# Reading the interface between a minibinder and a DUF5655 protein

The starting design is a 94-residue minibinder that lays its strands and a helix against the target, a DUF5655 domain-containing protein from Alphaproteobacteria.

Target sequence: MADIKPEPGSEEAIRAYKTILSQVIDQRPSGMRQRLADALGKHRSFVTQISSPSYSIPIPSKHLPAIFSVCHFSQAERDQFLAAYHQAHPGKISVAAGARKTRHVSLIVPDFGDDKQNAALDRAINEFIQKVTSITGKSG

Starting binder sequence: GYYSYFEVSYGPELEYLSAGFSQEDPNIYTETFEFDMPVKYADEAKRLAYEYVETLKEIFDADVSIQMYEFPDKDGKYAEIIVQIDVDLSKLNQ

The predicted pose of the binder on its target:
């Protein structure tokens, strides 16, 4: 259990939390990856990719509650995983609401010291989100 | 760095958003978006993400990298689309 802290970097941090997930799954009864795939509504290959440090894909944050529940993470395991998860995904983590969503979310972004640059970034983020989220509901 | 607050519309398709400097490399500003939508719209979402990257390059006069992942559901009708963007501000620091 002597863990080597990974050198900083988003890929190394992603591998670190995936290693924790893989270790937790390996301590559970056989068939856990299939049960997780069923619970997530994903193919078995998705679970293989998110739980293997050899794949550099991130774990979507929406799946964390089901991962913790289905794999029976202890509080200590959850704390360890989330510490590593936040290293890979800096900034504020937004968790999808379980009920109807409002149109409001708070996002904290850096202040770059230039009002024009800050405002341009704010507009660019909002415009990108609105364009993507409008694809499915575009009626005019 | 400093942090600024603003409000963003949070539609059902956007399931996660983070933005901030890497704690391990303060020269890297990172954004991560997670969308869930019908697979038939995945190409348009990716096109919009590339357009957004070009906007970021102009805003920061910086190198911007993007990683996109698409994970279809078992029935192949919906997919999770993950967009991770890194803005390298190392030329502007110091």

The binder's first strand pairs, backbone to backbone, with the target strand running from Arg103 to Val109. Its helix and third strand cover a hydrophobic face of a target helix, including Leu121, Ile125, Phe128 and Ile135. Elsewhere, charged binder side chains meet a polar patch around target Asp38, Lys42 and His63.

All structures here are computed, so every effect on binding is a prediction rather than a measurement. Each mutant is compared with the baseline, the best design up to that point, and mutations always refer to the binder.

## The second strand and its neighboring loop

For mutant S18A/E24P, predicted affinity is higher than that of the starting design. Binder Ser18, in the second strand, only grazes target Pro90 and Lys92, whereas alanine settles against target Ser94. In the loop, binder Glu24 lies against target Pro8, while proline just brushes target Glu7. Binder Glu15 and Tyr16 also gain hydrogen bonds to the target. Alanine may seat the strand better and proline may stiffen the loop, but their effects cannot be separated. Both are carried forward.

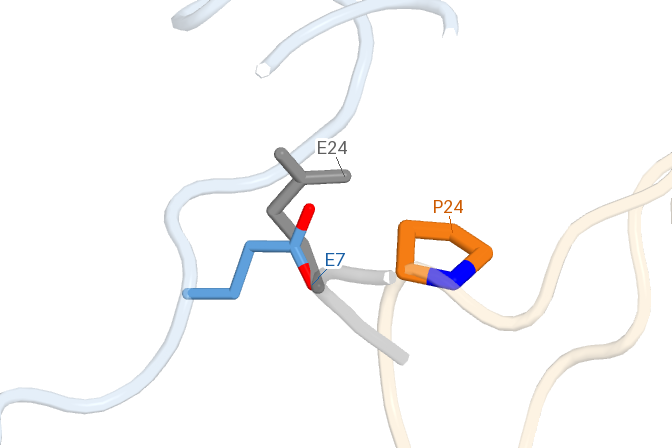
E24P near target Glu7, with the old binder laid onto the new pose, the old side chain gray, the new one orange and target residues blue. These views use one predicted model apiece and draw its polar contacts as dashes; the text goes by what most predictions agree on, which may be fewer bonds.

Predicted binding after Y3L/Y16F/F60Y deteriorates. Without its hydroxyl, binder residue 16 loses hydrogen bonds to target Ser61 and the Lys62 backbone, and lies against Val95 and Ile129 instead. In the first strand, binder residue 3 trades target Ile108 for Ser106, and in the helix, binder Tyr60 loses the contact phenylalanine makes with target Leu121. The loss of a polar anchor at position 16 is one plausible cause. The baseline stays.

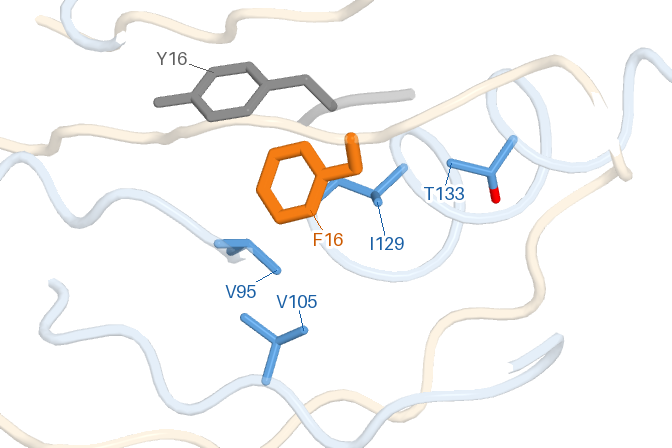
Y16F with target Val95, Val105, Ile129 and Thr133, the old binder laid onto the new pose.

## The helix and the fifth strand

With E44I/F60L/E80Y applied, binding is expected to be reduced. Binder Glu80, in the fifth strand, forms a salt bridge with target Lys42 and a hydrogen bond with His63. Tyrosine gives these up for a contact with target Pro60. In the binder helix, Ile44 still touches target Ile135, but Leu60 no longer reaches target Leu121. Either the polar or the hydrophobic loss could matter, and the mutant is set aside.

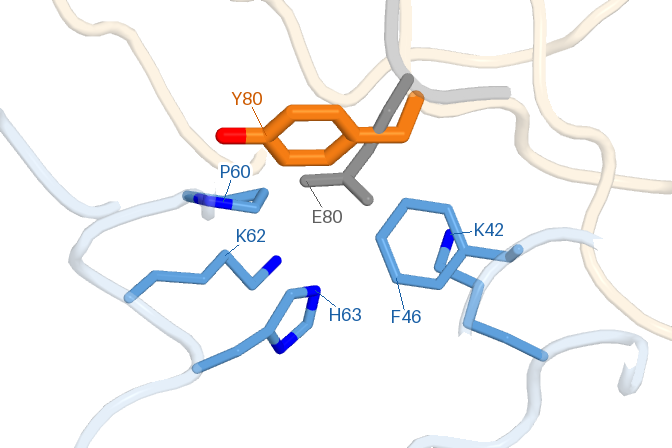
E80Y among target Lys42, Phe46, Pro60, Lys62 and His63.

## The first strand and the loop beyond it

For mutant F6A/F21Y/I59V, predicted affinity is lower than the baseline's. Binder Phe6 does double duty: its backbone bonds to target Val105, while its ring lies among Leu107, Asn126 and Ile129. Alanine retains only a faint touch on target Val105, probably because it is too small to span strand and helix. Binder Tyr21 also leaves target Leu107 and Ile125 for Ile108 and Pro110, while binder Val59 keeps isoleucine's contacts and adds target Leu121. None is kept.

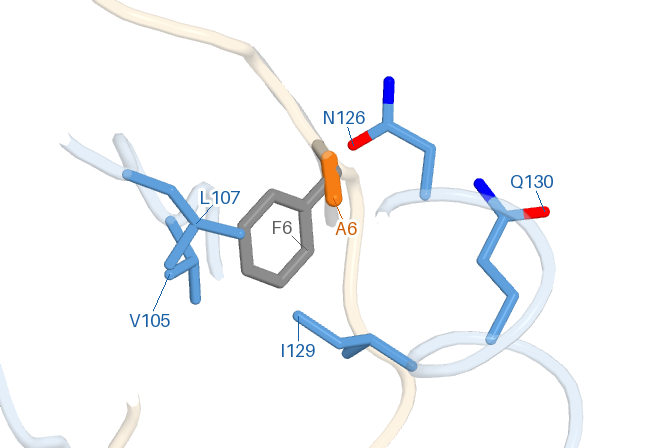
F6A with target Val105, Leu107, Asn126, Ile129 and Gln130.

Predicted binding after E7D/L14P/A45K deteriorates sharply. In the baseline, binder Glu7 in the first strand touches target Thr102, binder Leu14 in the loop touches target Thr133, and binder Ala45 in the helix grazes target Ile135. The mutant cannot be placed reliably on the target, so there are no new contacts to explain the result. Proline might distort the loop, or lysine might crowd a hydrophobic area, but these are guesses. The baseline stands.

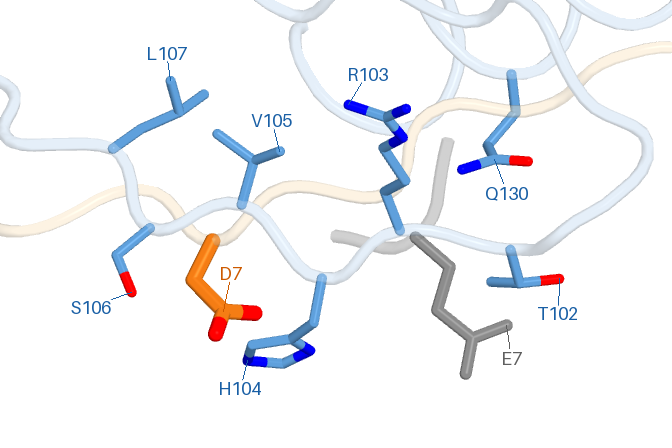
E7D beside target Thr102 through Leu107 and Gln130, the mutant laid onto the earlier design's pose.

With F6V/A18I/K74H applied, modeled binding is reduced. The binder shifts, and its Val6 touches target Leu107 without the ring's reach to the target helix. Binder Ile18 loses alanine's contact with target Ser94. At binder loop position 74, histidine finds no stable partner, whereas lysine forms a salt bridge with target Asp38 and a backbone bond with Gly41. Every mutated site loses something, so any could contribute, and all are dropped.

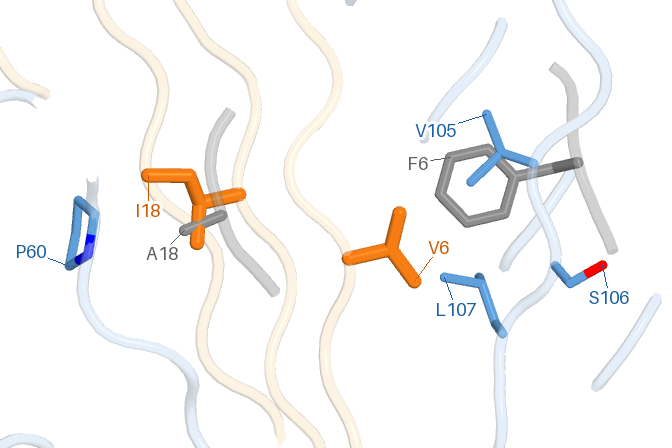
F6V and A18I with target Pro60, Val105, Ser106 and Leu107, the old binder laid onto the new pose.

For mutant F6N/S9L, computed affinity is lower. The binder again moves, and neither its Asn6 nor its Leu9 holds a lasting contact. Binder Ser9 only skims target Gln130 and Thr133 in the baseline, so replacing a well-seated ring with a small polar amide seems the likelier cause. Alanine, valine and asparagine at position 6 all fit a preference for hydrophobic bulk, though none is tested alone. The baseline is unchanged.

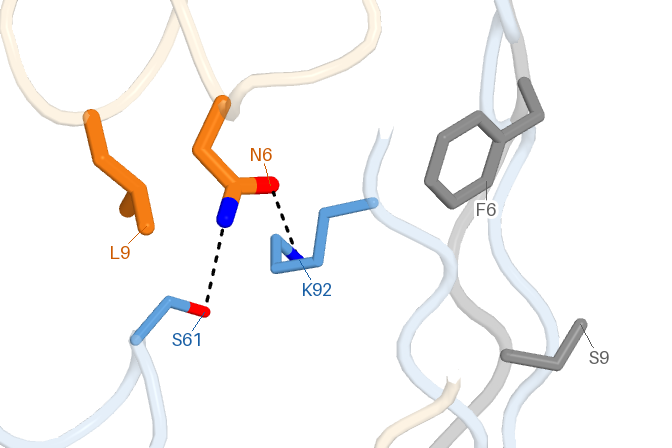
F6N and S9L with target Ser61 and Lys92, the old binder laid onto the new pose.

## Polar contacts and the flanking loops

Predicted binding after Y41F/E80S remains comparable. In the binder helix, Phe41 covers target Ile135 and Thr136 as tyrosine does, suggesting that this hydroxyl is dispensable. Binder Ser80 loses target His63 but replaces the salt bridge to Lys42 with a hydrogen bond. A polar link to that lysine, which tyrosine at position 80 does not make, may be enough even without a charge. The mutations are not adopted.

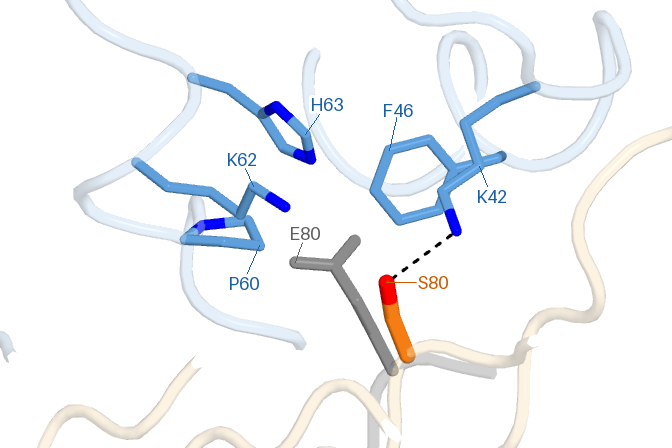
E80S among target Lys42, Phe46, Pro60, Lys62 and His63.

With Y10L/G20N/Y52H applied, binding is predicted to be enhanced. Binder Tyr10 hovers by target residues 98 to 101, whereas leucine nestles against target Val95 and Val105 and makes a backbone bond with Arg103. Binder Gly20 scarcely meets target Lys92, but asparagine rests against it and hydrogen-bonds to target His89. Binder His52 keeps tyrosine's contacts with target Ala124, Ile125 and Phe128. The contacts point to positions 10 and 20, where loosely engaged residues give way to ones that match their surroundings, though neither is isolated. This mutant becomes the baseline.

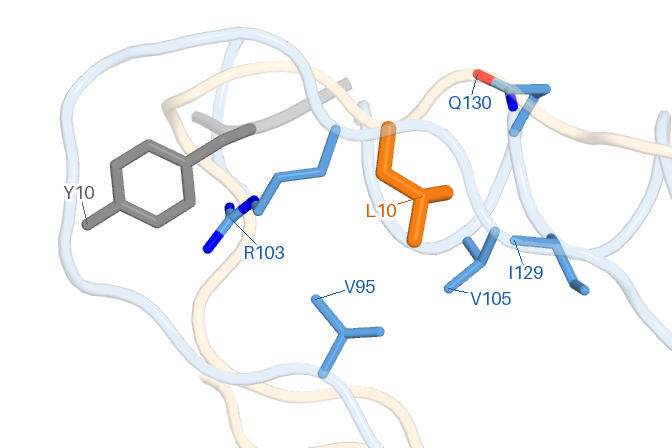
Y10L with target Val95, Arg103, Val105, Ile129 and Gln130, the old binder laid onto the new pose.

## Around the end of the target strand

Modeled binding after Y2H/N20Y/Y29W deteriorates. Binder residue 2 moves its backbone bond from target Asp111 to Val109, and the histidine also bonds to target Asp122. This reflects a change in register, meaning which residues face each other across paired strands. Binder Tyr20 adds target Pro58 but loses the hydrogen bond to His89. In the third strand, binder Trp29 gains target Val109 but loses Phe112. The larger rings may fit less well, and the baseline is retained.

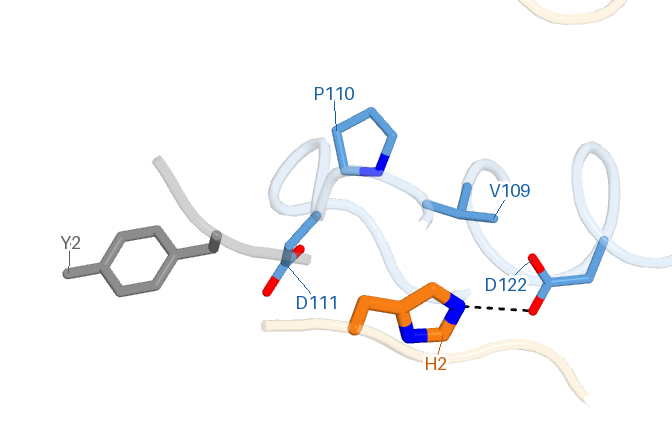
Y2H with target Val109, Pro110, Asp111 and Asp122, the old binder laid onto the new pose.

For mutant F21I/S22N, predicted affinity is similar to the baseline's. In the second strand, binder Ile21 keeps target Val109 and Ile125 while exchanging Leu107 for Pro110. Binder Asn22 stays against target Pro90 and adds a hydrogen bond to the Ala88 backbone, with no evident net benefit. Position 21 may need a nonpolar side chain that reaches target Ile125, as phenylalanine and isoleucine do here and tyrosine does not. Neither mutation is carried forward.

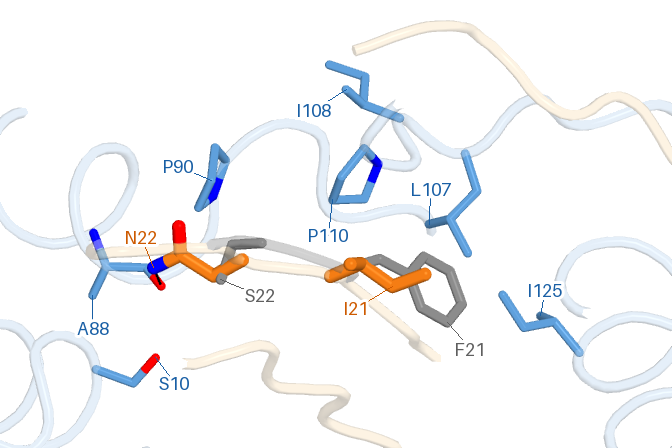
F21I and S22N with target residues including Ala88, Pro90, Leu107, Pro110 and Ile125.

## The patch around target Lys42

With Y29L/Y41F/K74E applied, binding is expected to be reduced. Binder Glu74 puts a negative charge beside target Asp38, turning a salt bridge into a likely repulsion. Binder Leu29 keeps target Pro110 but loses Phe112 and Leu121. Binder Phe41 loses a hydrogen bond that tyrosine makes to target Ser139 in this baseline. Since Y41F appears tolerated in an earlier mutant, the other mutations are the stronger suspects. All are discarded.

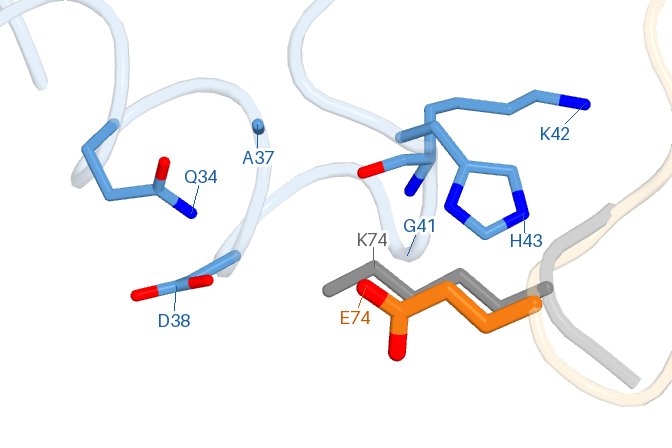
K74E with target Gln34, Ala37, Asp38, Gly41, Lys42 and His43.

For mutant G11S/N20Y/F71H, computed affinity is lower. Binder Phe71, in the fourth strand, lies against target Phe46, Gln49 and Ile57. Histidine keeps the first and hydrogen-bonds to the second, but loses the isoleucine. Binder Ser11 gains a hydrogen bond to target Thr136 where glycine makes only glancing contacts, and binder Tyr20 this time preserves the bond to target His89. Lost hydrophobic contact or reduced loop flexibility may outweigh the new bonds, but the contacts do not settle it. The baseline stays.

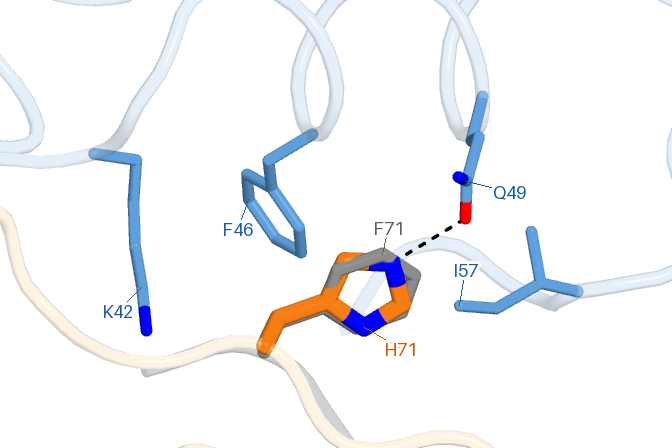
F71H with target Lys42, Phe46, Gln49 and Ile57.

Predicted binding after S4L/Y5N/E80D improves. Binder Asp80 preserves the salt bridge to target Lys42 and the hydrogen bond to His63 despite its shorter reach. Binder Ser4 offers only a backbone bond to target Val109, whereas leucine pairs with target Leu107 and fits its side chain against Val109, Asp122 and Ile125. Binder Asn5 exchanges tyrosine's contact with target Ile108 for a hydrogen bond to Ser106.

The same register appears in several mutants with no predicted gain, so the shift alone is unlikely to explain this one. Side chains that suit the register may be what counts. All three mutations enter the baseline.

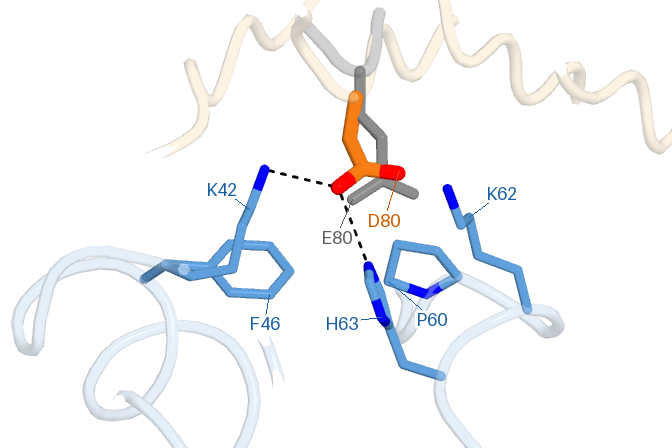
E80D among target Lys42, Phe46, Pro60, Lys62 and His63.

## The central strands and the target helix

With G1Q/F33Y applied, binding is predicted to be maintained. Binder Tyr33, in the third strand, covers target Phe128 and Ile129 just as phenylalanine does, so there seems to be room for a hydroxyl. Binder Gln1 reaches target Ile108, where glycine only brushes the neighboring residues, but a contact at the chain's tip may be worth little. The baseline is kept.

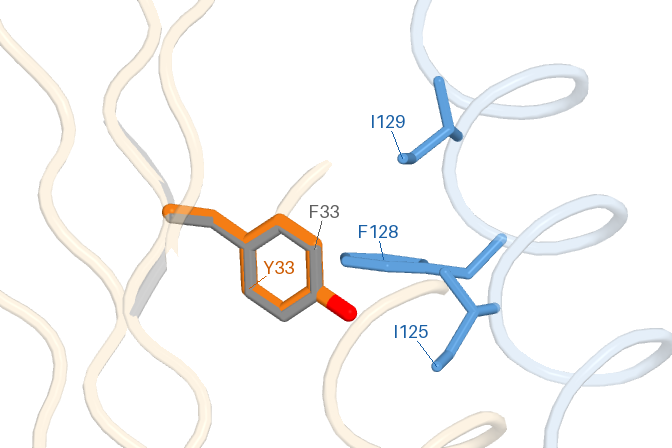
F33Y with target Ile125, Phe128 and Ile129.

For mutant Y16Q/D25E/E51Q, predicted affinity is far lower. The binder changes position, and its Gln16 loses both tyrosine's hydrogen bonds to target Ser61 and Lys62 and the ring's contacts with Lys62, Ser94 and Ala96. In the helix, binder Gln51 gives up the salt bridge to target Lys131. Binder Glu25 has no settled partner, whereas aspartate sits near the like-charged target Glu7. Together with Y16F, this suggests that position 16 uses both ring and hydroxyl, although the lost salt bridge may contribute. The mutant is dropped.

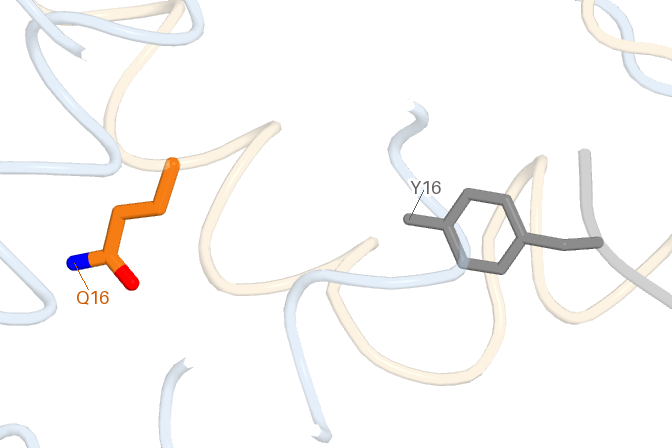
Y16Q with the old binder laid onto the new pose and no target residue close enough to be drawn.

## The whole interface

The best design overall is the baseline reached with S4L/Y5N/E80D, which also carries S18A/E24P and Y10L/G20N/Y52H. Its predicted binding is far better than the starting design's, and its interface is modeled with confidence.

Final binder sequence: GYYLNFEVSLGPELEYLAANFSQPDPNIYTETFEFDMPVKYADEAKRLAYEHVETLKEIFDADVSIQMYEFPDKDGKYADIIVQIDVDLSKLNQ

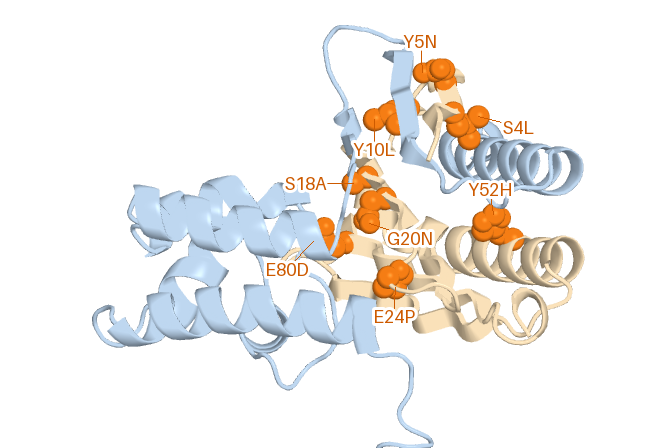
The final complex, with the target pale blue, the binder pale orange and side chains that differ from the start as orange spheres.

The predictions favor a binder that pairs with the target's Arg103 to Val109 strand and fills the space beside it with hydrophobic side chains: leucine at binder positions 4 and 10, phenylalanine at 6, and phenylalanine or isoleucine at 21. They also favor keeping binder Tyr29 and Phe60 against target Phe112 and Leu121, and binder Phe71 against target Phe46 and Ile57.

At the polar sites, they favor binder Tyr16 by target Ser61, binder Asn20 by target His89, and binder Lys74 opposite target Asp38. Binder position 80 appears to need an acid or a small polar residue that can bond to target Lys42.

Because the mutations come in groups, each preference is an inference. On that footing, the predictions argue against shrinking binder Phe6, stripping the ring or hydroxyl from binder Tyr16, placing an acid beside target Asp38, or giving up established hydrophobic contacts merely to add a hydrogen bond.